How does a binder hold a surface that is part exposed backbone, part grease and part charge? The target, a bacterial HicB family protein, presents a strand edge that can take hydrogen bonds, beside a helix bearing both hydrophobic and acidic side chains. The binder is a nanobody. Every structure and binding effect described here is computed, not measured.

Target sequence: MKNMMEYEGYFGSVNYNDEDEVFYGKVEYIRSLISYEGHDVPSLKANFQEAVDDYLVICKDQGIEPEKPFKGSFNIRTGSDLHRQAAIAAQQRGMNLNKFIAEAIKEYLK

Starting nanobody: EVQLLESGGGEVQPGGSLRLSCAASGFLLSINRNSWYRQAPGKQREWVSTIGLLGGLKYAESVKGRFTISRDNAKNTLYLQMSSLRAEDTAVYYCATRVTTVSGGLITIQTYWGQGTLVTVKP

Structure prediction before any mutation:
Amino acid sequence: MKNMMEYEGYFGSVNYNDEDEVFYGKVEYIRSLISYEGHDVPSLKANFQEAVDDYLVICKDQGIEPEKPFKGSFNIRTGSDLHRQAAIAAQQRGMNLNKFIAEAIKEYLK
Amino acid sequence: EVQLLESGGGEVQPGGSLRLSCAASGFLLSINRNSWYRQAPGKQREWVSTIGLLGGLKYAESVKGRFTISRDNAKNTLYLQMSSLRAEDTAVYYCATRVTTVSGGLITIQTYWGQGTLVTVKP
């Protein structure tokens, strides 16, 4: 990811607040709000990595499956009619529904 | 309401000792990462010491062997025992906690700061 720190498969944003002379950011592409700050680049990186480590420890302690950005797997709700149409279209093309949906997303992103 | 309140600062002669306290309310220190920072006049705030989530203790090189971080879970209070104090230890000392909230399977981690307590080591 461009202009982000990366650690253990997580991505951290980097921002600067001139009024407070502080770098800050959060872990991106997950729903949890995992924030960090630092007063220079080395401390910002260290605090990002610590925040990710702390998040993983807390998930284990709480019995929560850690969120992962871009796992390649997600749930959608389409309603019954669109679900039926997608299933029929996938069958007609000789592919399973997952593959059909992935191709449809790829085509839409063009 | 999350609050951190430092106390125990004051004036001390070189070579002296002080014990700083940080009383926490609205959350438990024992399940969060707790740190001390300090800021000398005209300088950026710098890290001093941390108790990690698993209890590991870490110290900045400048204070190793002189400062001891500890926590009393029953009193929900973080301490910094400072000894062999030097003029360069003069600063406002801040307690900081990376507080975790869990709700609906989502985790929020944010850093909260106390107001600081002044430590002055006389020249």

Numbering runs sequentially along each chain and follows no antibody scheme. At the start, the binder's CDR3 loop pairs with the target strand through Ile107 and Ile109, and its Leu53 rests on the helix. Binder Arg33 and Arg98 form salt bridges with target Glu50 and Asp54. All replacements are in the binder, and each mutant is compared with its parent, the best design so far.

Which is predicted to bind more strongly, the starting design or a mutant with Leu29Val, Gly105Asn and Thr108Met?

Result: The mutant appears stronger and becomes the parent. In CDR3, Met108 lies against target Leu33 as threonine did, and Asn105 grazes target Ser32 as well as Ile64. Position 29, in CDR1, makes no lasting contact either way. These small differences do not explain the gain.

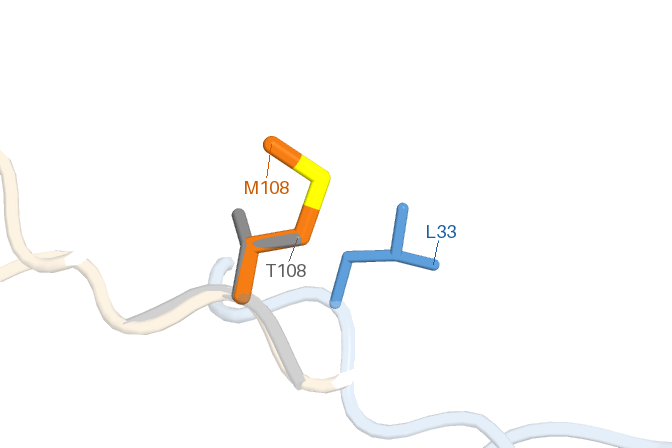
Thr108Met beside target Leu33, with the old side chain gray, the new one orange and the target blue. The close-ups each come from a single predicted structure, whose polar contacts are dashed; a bond that most other predictions lack is treated as absent in the text.

Would Ile107Thr with Thr111Gly, both in CDR3, leave the nanobody binding any differently?

Result: Yes, more weakly, by prediction. Thr107 keeps the backbone hydrogen bonds and still meets target Ile34 and Tyr55, but loses Ile58, Cys59 and Ile64. Gly111 gives up a faint touch on target Glu37. A smaller, polar residue at 107 probably underfills the hydrophobic patch, though either replacement may contribute.

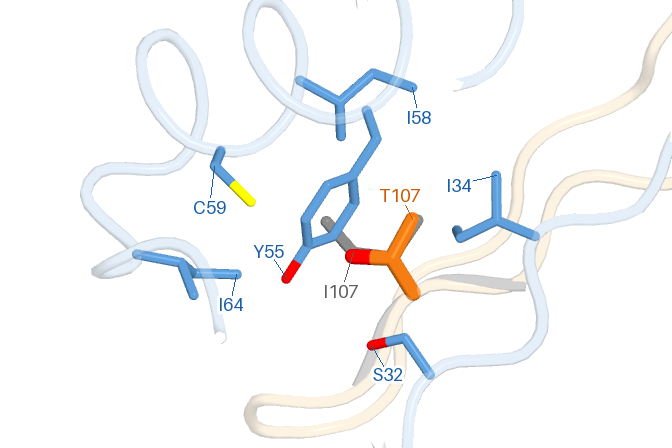
Ile107Thr among target Ile34, Tyr55, Ile58, Cys59 and Ile64.

Can you tell whether Arg98Phe with Ile109Thr makes a weaker binder?

Result: Yes, a weaker one is predicted. In CDR3, Phe98 loses the salt bridges to target Glu50 and Asp54 and finds no steady partner. Thr109 still hydrogen-bonds to the strand but no longer presses on target Ile34, Asp54 and Tyr55. Charge pairing and packing disappear together, so their costs cannot be separated.

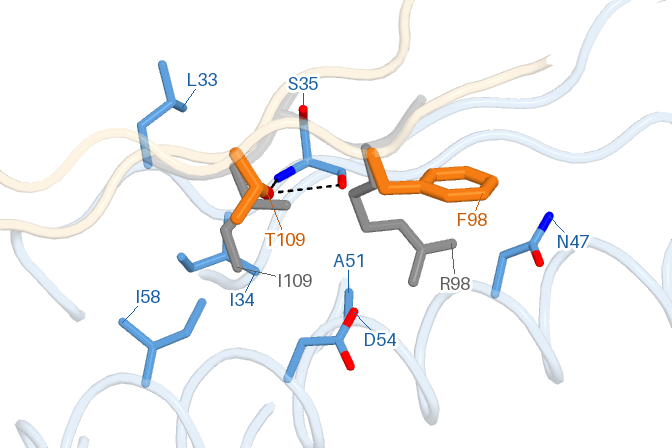
Ile109Thr and Arg98Phe near target Leu33, Ile34, Ser35 and Asp54.

Rank Ile109Lys against the parent: which binds more strongly?

Result: The parent, by a wide predicted margin. Ile109 bonds to the backbone of target Leu33 and Ser35 while nestling against Ile34, Asp54 and Tyr55. The mutant cannot be placed reliably on the target. Burying a charge here plausibly costs more than the nearby acid can repay.

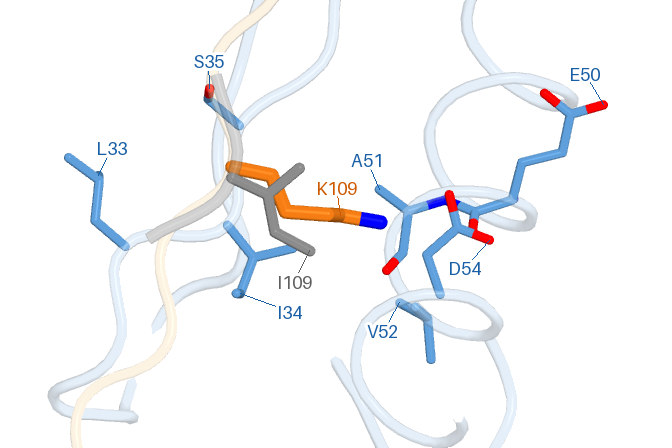
Ile109Lys laid onto the parent's pose, near target Leu33, Ile34, Ser35 and Asp54.

Would Arg33Tyr, in CDR1, change how well the nanobody binds?

Result: Yes, it is predicted to bind more weakly. In the parent, Arg33 leans on target Glu50 and pairs with Asp54, whereas the neutral tyrosine meets target Asn47. Binder Leu53 and Arg98 also lose helix contacts, and new ones from binder Asn32 and Gln44 apparently do not compensate. A positive charge seems to suit this acidic spot.

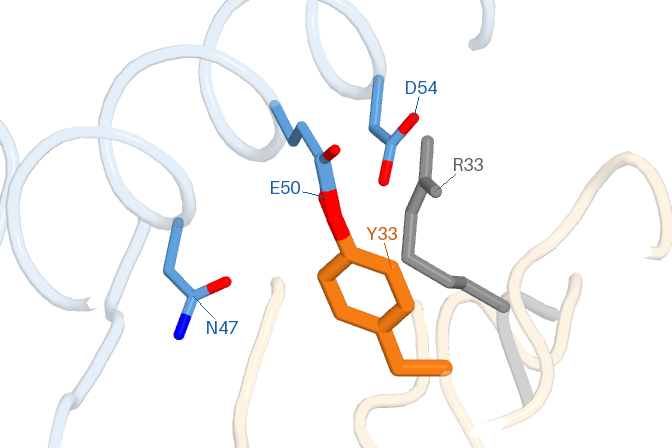
Arg33Tyr with target Asn47, Glu50 and Asp54.

Might Gln110Asn, in CDR3, make this a weaker binder?

Result: Not weaker, just equivalent in the prediction, so the parent stays. Glutamine skims target Leu33 and Ser35, while the shorter asparagine hydrogen-bonds to Ser35. The new bond may simply replace one with water, for little net gain.

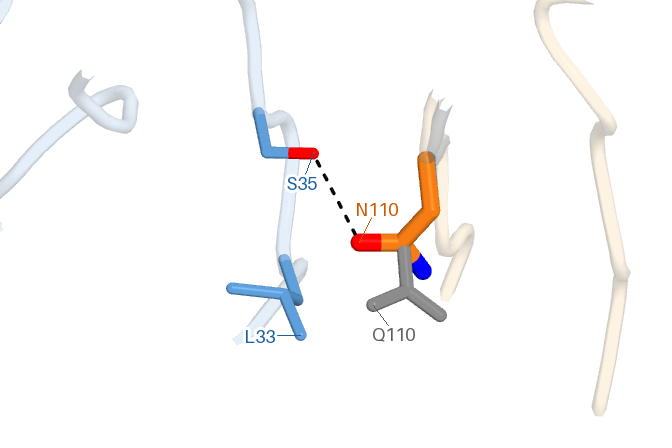
Gln110Asn beside target Leu33 and Ser35.

Which holds the target more tightly, the parent or its CDR2 mutant Leu53Lys?

Result: The parent is predicted to. Leucine covers target Asp54, Val57 and Ile58, but lysine only brushes Asp54. Binder Arg33 also loses its salt bridge to that acid, although binder Ile109 gains contact with target Ile58. This stretch of helix seems to prefer hydrophobic cover to another positive charge.

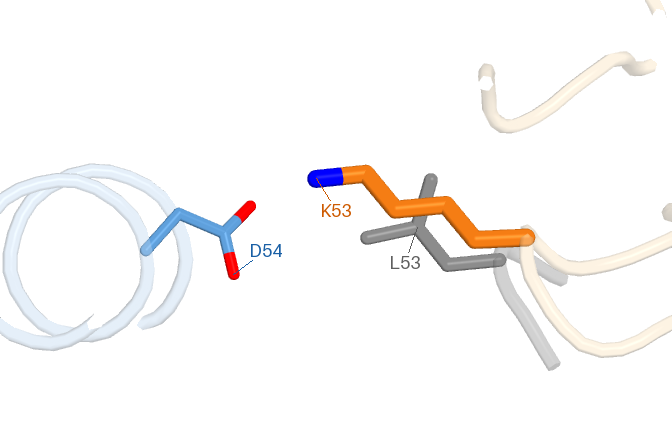
Leu53Lys near target Asp54, with the parent laid onto the mutant's pose.

Would Val102Ile with Asn105Gly, both in CDR3, make any difference to binding?

Result: No, essentially none is predicted, and the parent is kept. Ile102 touches target Gln62 as valine did, and Gly105 loses only a glancing contact with target Ser32. Similar contacts fit the similar outcome.

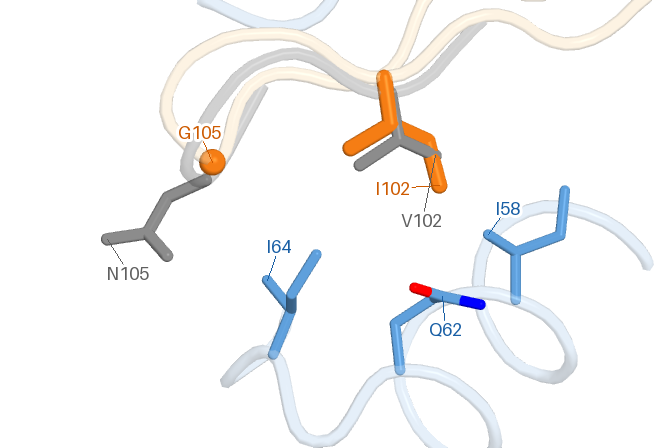
Val102Ile and Asn105Gly with target Ile58, Gln62 and Ile64.

Do you suppose Arg98Met with Met108Thr weakens binding?

Result: It is predicted to strengthen it, in fact, and this mutant becomes the parent. Met98 trades the salt bridges with target Glu50 and Asp54 for packing against Asn47, while the restored Thr108 still meets target Leu33. With binder Arg33 already serving those acids, a second arginine may not repay the cost of shedding its water. Neither replacement is tested alone, however.

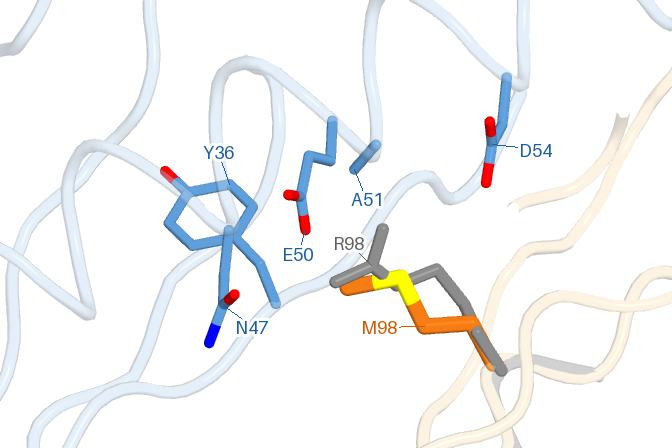
Arg98Met among target Asn47, Glu50, Ala51 and Asp54.

Rank the combination of Val102Thr, Ile107Gln and Ile109Ala against the parent: which binds more strongly?

Result: The parent is predicted to be far stronger, and no dependable bound structure emerges for the mutant. Val102 has only light contacts in the parent, whereas both isoleucines sit against target Ile34 and Tyr55. Making one polar and cutting the other short probably dismantles the hydrophobic core.

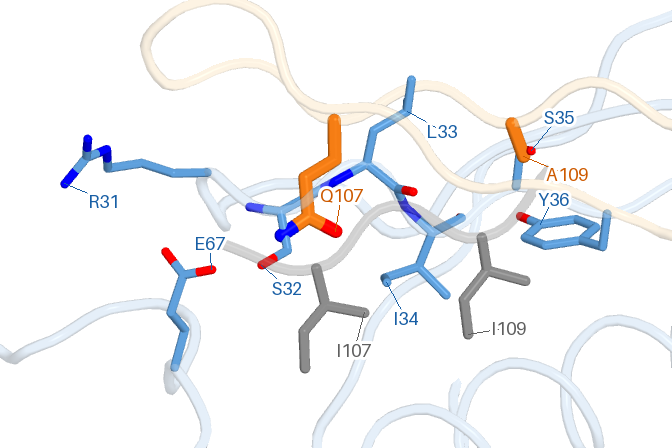
Ile107Gln and Ile109Ala laid onto the parent's pose, along target Ser32, Leu33, Ile34 and Ser35.

Would the CDR3 replacements Gly104Met, Leu106Asp and Gln110Gly together alter binding?

Result: Yes, predicted binding is much weaker, and the mutant's placement is uncertain. In the parent, Leu106 lies against target Arg31, while Gly104 and Gln110 just reach target Ile64 and Ser35, respectively. Aspartate might look a natural partner for arginine, but it removes nonpolar surface, and moving glycines can reshape a loop. Any of the three could be responsible.

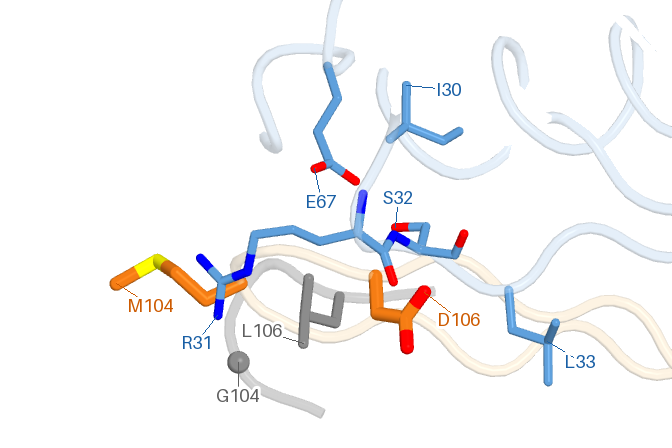
Leu106Asp and Gly104Met laid onto the parent's pose, near target Arg31, Ser32, Leu33 and Glu67.

Can you say whether Met98Arg, Val102Ile and Ser103Pro together make a weaker binder?

Result: Yes, a far weaker one, by prediction. Arg98 regains its bridges to target Glu50 and Asp54 and touches Ala51, but binder Arg33 loses its bridge to Glu50, suggesting that the arginines compete. Ile102 meets target Gln62. Position 103 has no steady contact before or after, though proline could strain CDR3. The contacts alone do not explain so large a drop.

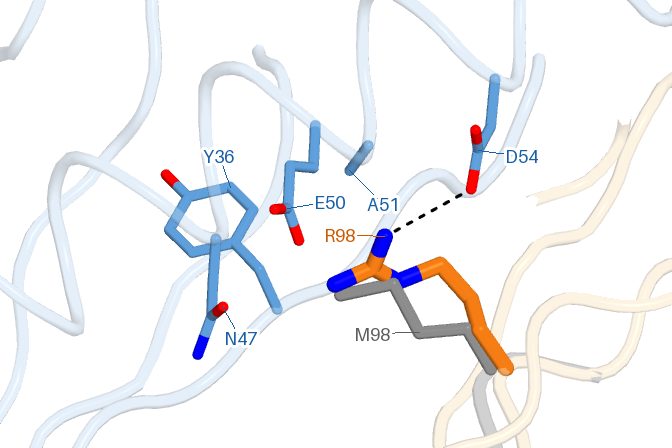
Met98Arg among target Asn47, Glu50, Ala51 and Asp54.

Between Ile107Arg and the parent, which binds more strongly?

Result: The parent, and the computed gap is large. Isoleucine fits among target Ile34, Tyr55, Ile58, Cys59 and Ile64, while the arginine mutant has no convincing bound arrangement. Together with the threonine and glutamine mutants, this suggests a pocket that needs hydrophobic bulk.

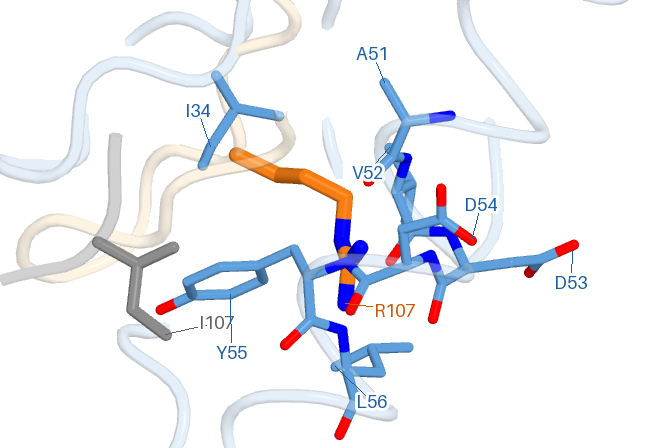
Ile107Arg laid onto the parent's pose, near target Ile34, Asp54 and Tyr55.

Would Ile31Lys, in CDR1, leave the nanobody binding any differently?

Result: Yes, it is predicted to bind more strongly, and it becomes the parent. Neither residue holds a contact with the target, although binder Met98 now settles against target Ala51. Long-range attraction to the acidic site or a shift in the loop might help, but no direct contact explains it.

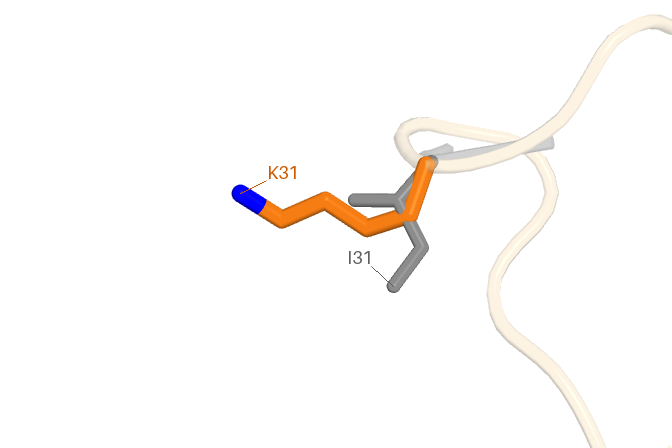
Ile31Lys, with no target residue close enough to be drawn.

Might Leu53Ile make the nanobody a weaker binder?

Result: No, the two are predicted to be about equal, and leucine stays. Isoleucine keeps target Asp54 and Ile58 while letting go of Val57. Set beside the lysine mutant, this suggests that hydrophobic character matters more here than exact branching.

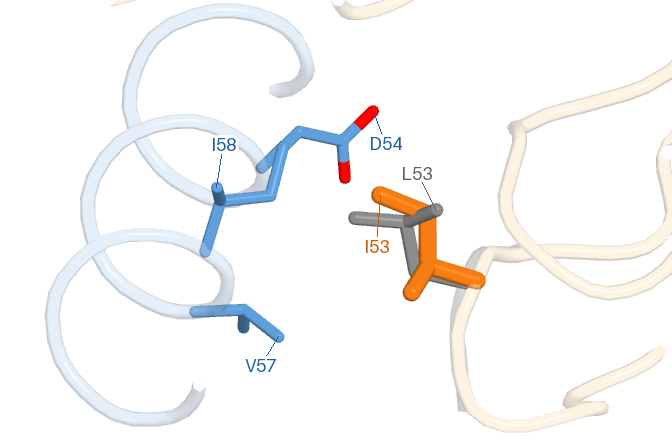
Leu53Ile against target Asp54, Val57 and Ile58.

Rank Met98Gly against the parent: which is the stronger binder?

Result: The parent is predicted to be stronger. Glycine has no side chain to lay on target Ala51, and binder Thr111 loses its packing with target Glu37, although binder Ile109 picks up target Ile58. Methionine therefore seems to fill useful space, beyond simply being uncharged.

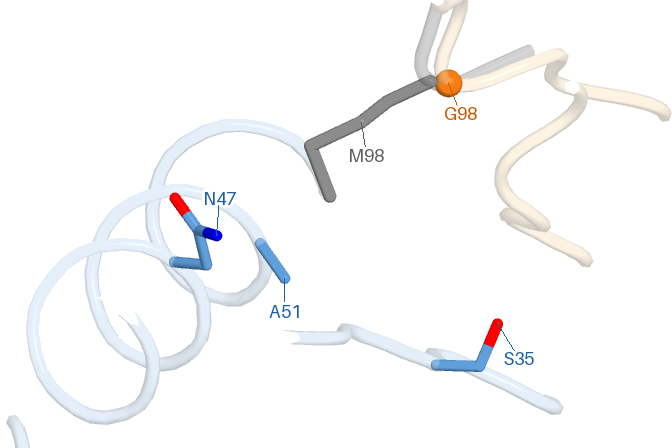
Met98Gly near target Ser35, Asn47 and Ala51.

Would Asn105Ile change the strength of binding?

Result: No, predicted binding is essentially the same, and the parent is kept. Both side chains only graze target Ser32 and Ile64, so the extra hydrophobic surface probably has little to bury itself against.

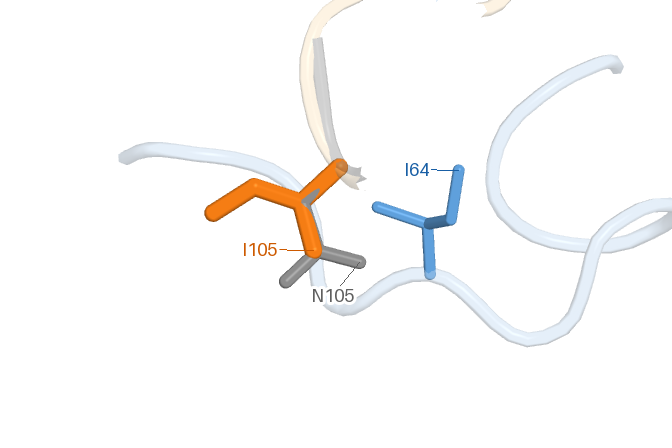
Asn105Ile beside target Ile64.

The best design overall is the Ile31Lys mutant, which also carries Leu29Val, Arg98Met and Gly105Asn, with position 108 back to threonine. It is predicted to bind far more strongly than the start, and its interface is modelled with confidence.

Final sequence: EVQLLESGGGEVQPGGSLRLSCAASGFLVSKNRNSWYRQAPGKQREWVSTIGLLGGLKYAESVKGRFTISRDNAKNTLYLQMSSLRAEDTAVYYCATMVTTVSGNLITIQTYWGQGTLVTVKP

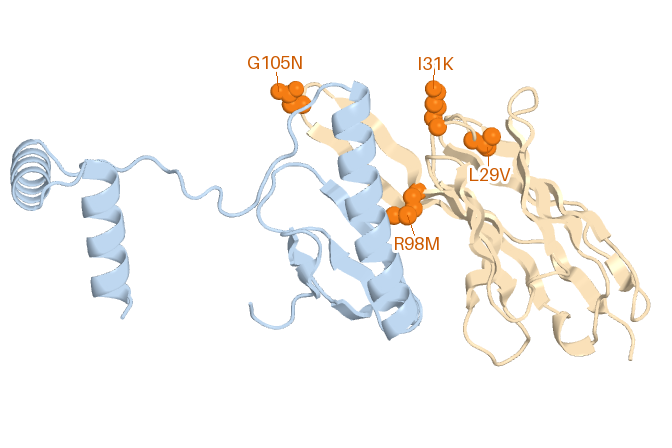
The final complex, with the target pale blue, the binder pale orange and the side chains that differ from the start as orange spheres.

The predictions favor a binder whose CDR3 backbone pairs with target Leu33 and Ser35, with isoleucines at 107 and 109 filling the hydrophobic space between strand and helix. Around that core they favor leucine or isoleucine at binder position 53, arginine at 33 facing target Glu50 and Asp54, and a flexible nonpolar residue such as methionine at 98. Lysine is preferred to isoleucine at 31, and Leu106 is prudent to keep, though it is never varied alone. Binder position 105 is tolerant, and 110 accepts either amide.

The predictions disfavor charged, polar or undersized residues at binder positions 107 and 109, lysine at 53, tyrosine at 33 and an empty space at 98. They also counsel caution about a second arginine beside the target's acids, and about adding proline or moving glycines within CDR3.